# Mutating a minibinder against the CdiI immunity protein domain-containing protein

The target is a CdiI immunity protein domain-containing protein from Gammaproteobacteria.

Target sequence: MNLKEHTERICSLLEHSSYEEEAESIQDMYYKVEHLETNHAERISALENLISRCHPRWLGDYYIAGLSYQEWTNLIASFKKKLLKEIKRSRN

Starting minibinder sequence: NNLDMSNFSPEDRADVDAVFAELEALRPLLTEAEFESFRSRMLAGKTYTDFHAPFHEAKVLVRERQ

Predicted starting complex, target first:
Amino acid sequence: MNLKEHTERICSLLEHSSYEEEAESIQDMYYKVEHLETNHAERISALENLISRCHPRWLGDYYIAGLSYQEWTNLIASFKKKLLKEIKRSRN
Amino acid sequence: NNLDMSNFSPEDRADVDAVFAELEALRPLLTEAEFESFRSRMLAGKTYTDFHAPFHEAKVLVRERQ
Repeated sequence: MNLKEHTERICSLLEHSSYEEEAESIQDMYYKVEHLETNHAERISALENLISRCHPRWLGDYYIAGLSYQEWTNLIASFKKKLLKEIKRSRN
Repeated sequence: NNLDMSNFSPEDRADVDAVFAELEALRPLLTEAEFESFRSRMLAGKTYTDFHAPFHEAKVLVRERQ
């Protein structure tokens, strides 16, 4: 699953669980990741924002319909790994 | 406590006491056996995620009862 597909999956799960405001905020950050140049400060800031959400005390604490806690935390961890790889490409 | 935090980030180590305090706040809504089981599973966690998981489960259980 690529970074775009991960973002869409997470936002869909949040929306289905009635966390529309969080899903919208994630989509707004990812729009910047998708549409700004790799070295752009605002793109890097959006990646940092998304990475900071990937924690048990933030995204992990939502009650996600249809997923176990382990399934949800595995999805978040996989998303974080892809975000970390992407931000490393930005800091050269 | 006996929690092995060697694999926790500094930020996660600083949060541990708050998580235990939040679990303690759930005690009136749990049986003694349930509370001790969640607490024991938290203490056995080797990563912060594994430490937090039983606490999240306790919150789910309490939420379902109300």

All structures and binding outcomes here are computational predictions, and none has been measured.

## F55Q+R63L

With F55Q+R63L, predicted binding drops sharply from the starting design, our first baseline. Both positions lie in the binder's helix 3, where F55 only grazes target R57 and R63 rests against target Y63. The mutant has no reliable pose to inspect, and with two simultaneous mutations we cannot apportion the loss.

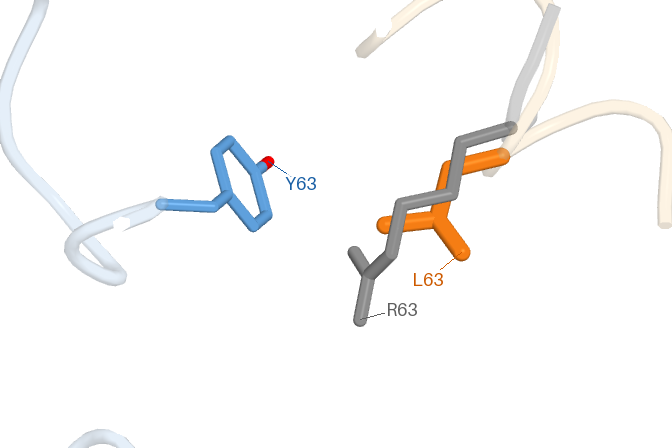
R63L beside target Y63, with the old side chain in gray, the new one in orange and the target in blue. In every panel, a dashed line is a polar contact in that particular model; the text follows the consensus of the predictions, so the two can differ.

## R63Y

R63Y gives a worse predicted binder. A tyrosine might seem a natural partner for the ring of target Y63, but the model cannot place this design with confidence. Arginine's long, flexible chain and flat charged tip may fit against that ring in a way a rigid aromatic cannot.

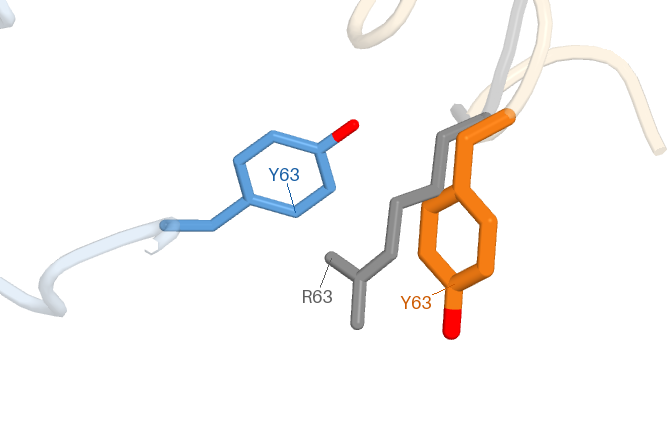
The binder's R63Y mutation beside target Y63.

## H52Y

For H52Y, modelled binding improves, and this design becomes the baseline. In helix 3, the binder's histidine packs against target P56 and hydrogen-bonds to target Y69. Tyrosine gives up that bond but keeps P56, adds packing against target R57 and D61, and hydrogen-bonds to D61. The likely advantage is reach: a larger ring covers more of this target loop while carrying a hydroxyl that can donate to a carboxylate.

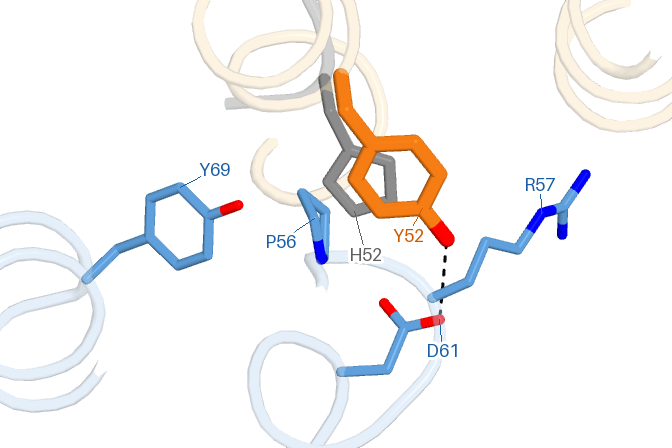
H52Y with target P56, R57, D61 and Y69.

## V60Q

V60Q also improves on the baseline in the prediction, so it is carried forward with H52Y. Like valine, glutamine at this helix 3 position packs against target Y63, but its backbone now hydrogen-bonds to that residue too. Binder H56 gains hydrogen bonds to the backbone of target Y62 and, through its own backbone, to target Y63, while binder R63 loses its packing there. Since each new bond involves a backbone, the benefit may come from how the helix sits more than from glutamine's amide.

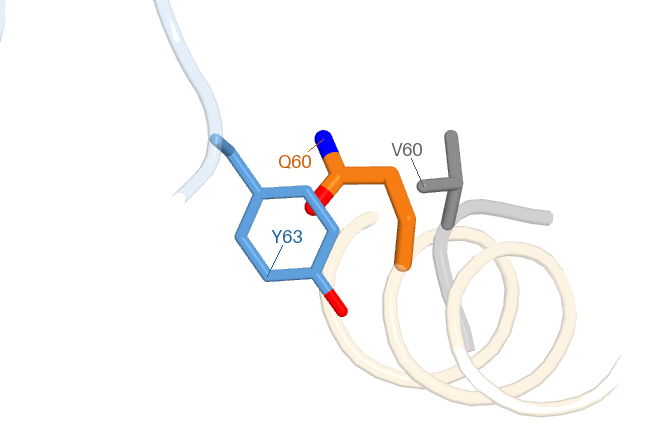
V60Q next to target Y63.

## D12P

Under D12P, computed affinity falls steeply. Binder D12, in helix 1, hydrogen-bonds to target H55, and the proline design has no dependable pose. Proline lacks the carboxylate for that bond and can also distort a helix, so either effect could be responsible.

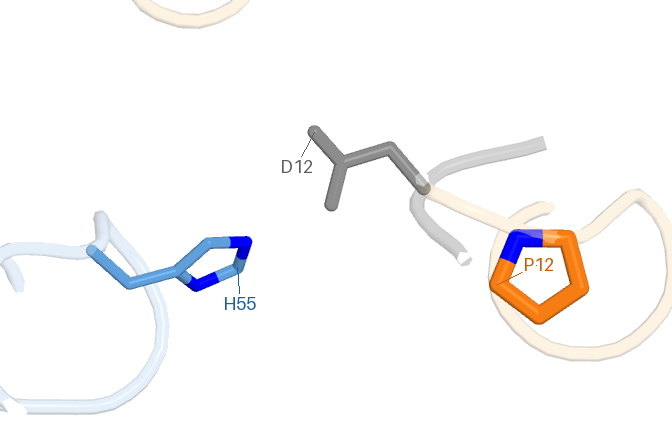
D12P near target H55, with the mutant laid onto the earlier design's pose.

## Q60L

Built from the baseline, the Q60L design is predicted to be much the weaker binder. The binder docks differently: position 60 leaves target Y63, and the leucine lies against target A41, E42 and S45. An exposed hydrophobic side chain may encourage another docking arrangement, but these contacts say little about how leucine would fit the original site.

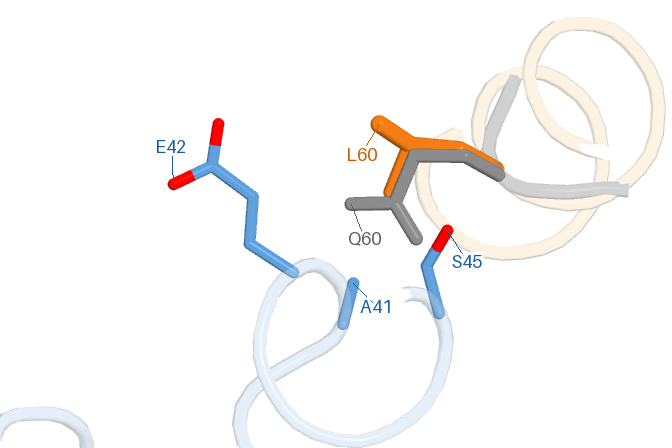
Q60L with target A41, E42 and S45, with the old binder laid onto the new pose.

## K59W

With K59W, binding drops heavily in the model. Binder K59, in helix 3, forms a salt bridge with target D61, whereas tryptophan merely brushes target Y63. Binder H56 also loses its hydrogen bond to the backbone of target Y62. The large ring seems to offer little in exchange for a matched pair of charges.

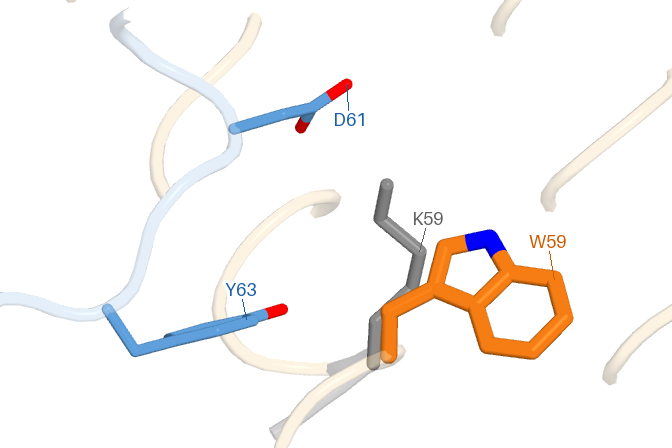
K59W with target D61 and Y63.

## Y48I

Y48I makes a worse binder, by prediction. Binder Y48, in helix 3, covers target H55 and P56, but isoleucine reaches only P56. Binder Y52 also loses its hold on target D61, and binder T49 comes away from target T73. In return, binder H56 gains a hydrogen bond to the backbone of target P56, and binder R63 packs on target Y63 again. These shifts suggest that the broad ring at 48 helps position the whole helix.

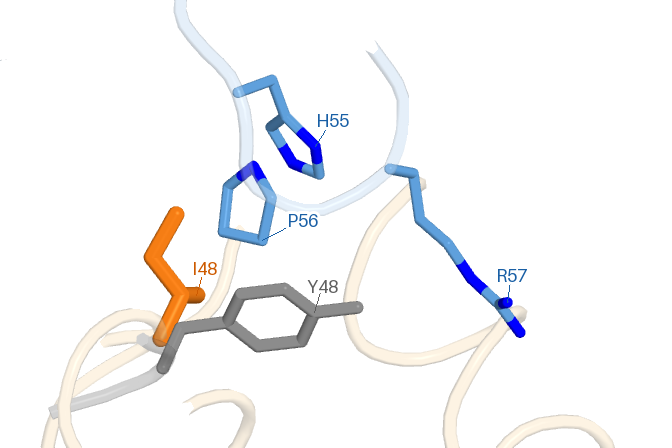
Y48I with target H55, P56 and R57.

## Y52W+Q60V

For Y52W+Q60V, predicted binding worsens greatly. Tryptophan packs against target P56, R57 and Y69 but makes neither of tyrosine's contacts with target D61. Valine keeps the packing on target Y63 without the backbone hydrogen bond. Binder H56 loses its packing and hydrogen bond with D61, along with its bond to the backbone of target Y62. Added packing of binder D15 on target R57 and binder R63 on target Y63 evidently does not compensate. The thinner network around D61 is a plausible cause, though both mutations may contribute.

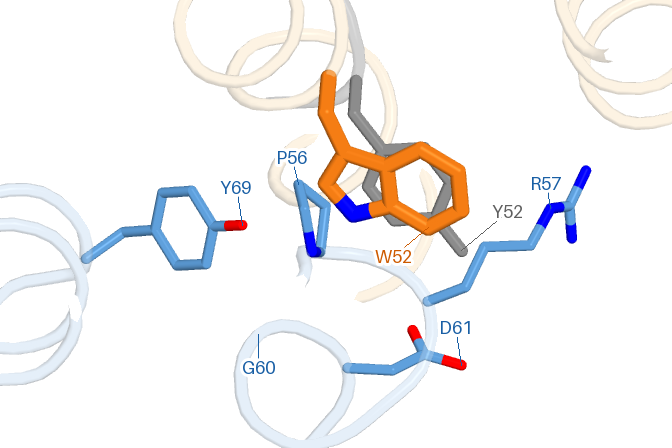
Y52W with target P56, R57, G60, D61 and Y69.

## E22V+K59Q

E22V+K59Q falls far below the baseline in modelled binding, and no trustworthy pose emerges. The pair removes the charges behind two salt bridges, one from binder E22 in helix 1 to target R57 and one from binder K59 to target D61. Charge pairing probably matters here, but this design cannot tell us which bridge matters more.

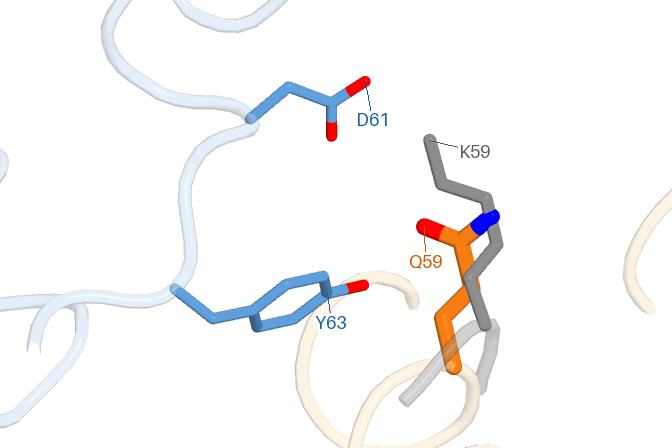
K59Q with target D61 and Y63.

## E22R

Under E22R, expected affinity goes down. Reversing the charge removes the salt bridge to target R57, and the new arginine finds no stable partner on the target. R57 instead gains a salt bridge with binder D12, packing with binder D15 and a hydrogen bond with binder Y48. That rearrangement may cushion the loss without making up for it.

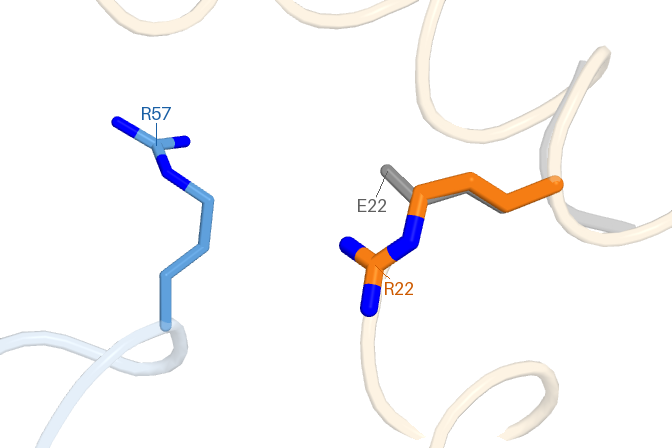
E22R near target R57.

## Y52M

The Y52M design is predicted to bind far more weakly than the baseline, and its pose is uncertain. Methionine is hydrophobic and flexible, with neither a flat ring to lay against target P56 and R57 nor a hydroxyl for target D61. Hydrophobic bulk alone appears insufficient at this position.

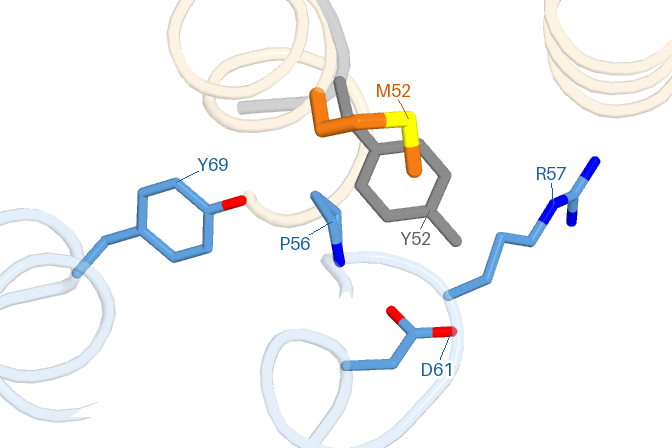
Y52M with target P56, R57, D61 and Y69, with the mutant laid onto the earlier design's pose.

## D15E

With D15E, computed binding drops sharply. Binder D15, in helix 1, makes a salt bridge with target R57. Glutamate keeps the charge and adds just one methylene, yet the model finds no convincing pose. The bridge may depend on aspartate's shorter reach, so even a conservative mutation can be costly.

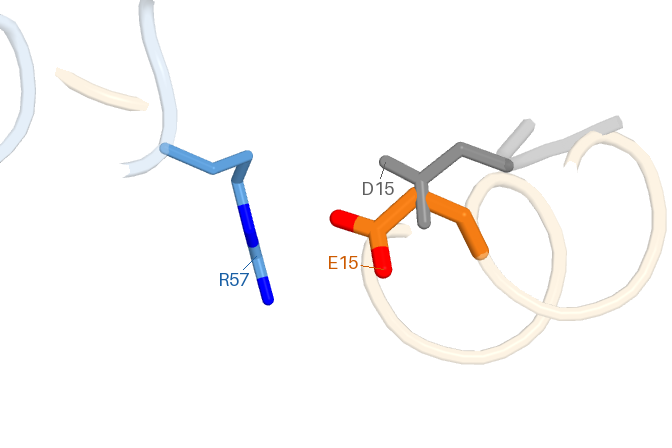
D15E near target R57.

## R63L

R63L, now on its own, yields a much worse predicted binder with no reliable pose. In this baseline, binder R63 only skims target Y19 and Y63, so its contacts do not explain so large a loss. Tyrosine also fared poorly here, which suggests that arginine's charge or its compatibility with solvent matters.

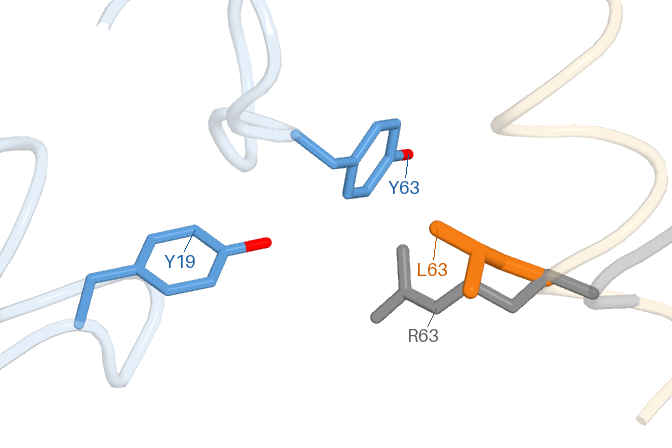
R63L with target Y19 and Y63.

## E22R+Y52D

For E22R+Y52D, modelled binding worsens severely, and the binder cannot be placed confidently. E22R alone cost less and kept a pose, so Y52D appears to add to the damage. Aspartate removes the ring that lies on target P56 and R57 and probably puts a negative charge near target D61, where tyrosine donated a hydrogen bond.

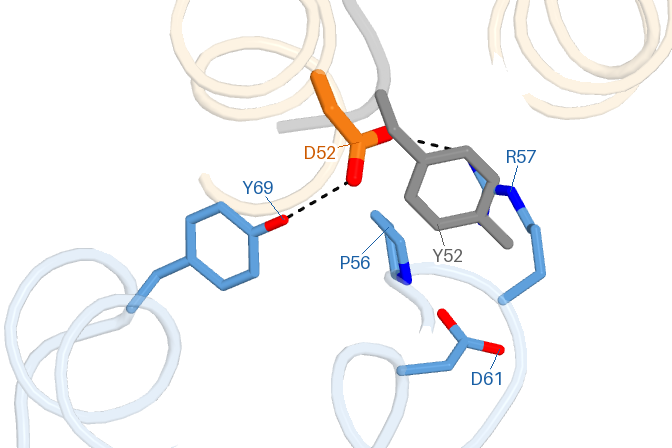
Y52D with target P56, R57, D61 and Y69.

## K46T+Q60L

K46T+Q60L improves on the baseline in predicted binding, and both mutations are kept. Binder position 46 lies in a loop and makes no lasting target contact as either lysine or threonine. L60 retains glutamine's packing and backbone hydrogen bond with target Y63, and binder R63 packs against that tyrosine again.

Q60L alone docked differently and did far worse, so K46T changes how leucine fares, although the contacts do not show why. An effect on the loop or on overall charge is possible. K46T was never tried alone, so the gain belongs to the pair.

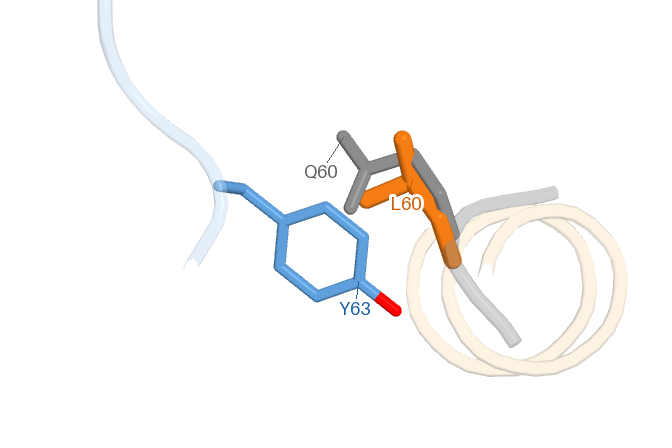
Q60L next to target Y63.

## The resulting design

The best design overall carries K46T+H52Y+V60L relative to the start. It is predicted to bind far better than the starting design, and its interface is modelled with confidence.

Final sequence: NNLDMSNFSPEDRADVDAVFAELEALRPLLTEAEFESFRSRMLAGTTYTDFYAPFHEAKLLVRERQ

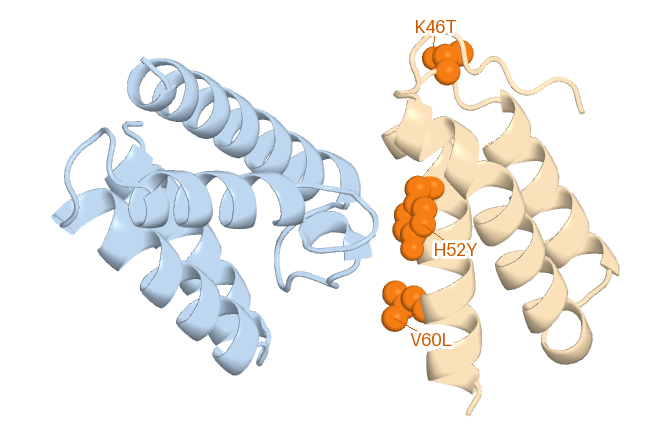
The whole final complex, with the target in pale blue, the binder in pale orange and the side chains that differ from the start as orange spheres.

## What this target wants from a binder

The predictions favor a binder that surrounds the target's H55, P56 and R57 loop from two helices. Helix 1 supplies acidic side chains: D12 hydrogen-bonds to target H55, while D15 and E22 form salt bridges with target R57. Helix 3 supplies tyrosines, with Y48 covering target H55 and P56, and Y52 spanning target P56, R57 and D61.

Target D61 appears to want polar partners, receiving hydrogen bonds from binder Y52 and H56 and a salt bridge from binder K59. H56 also contacts target Y62, Y63 and Y69, and the small binder residues T49 and A53 pack against Y69, with T49 reaching target T73. These three binder positions were never mutated, so their preferences are untested. Beside target Y63, the predictions favor arginine at binder position 63 and either glutamine at 60 or, together with T46, leucine.

They disfavor proline at binder position 12, a longer acid at 15, a positive charge at 22, isoleucine at 48, methionine or aspartate at 52, tryptophan at 59, and leucine or tyrosine at 63. Because one residue's predicted effect can depend on another that never steadily touches the target, each combination needs its own evaluation.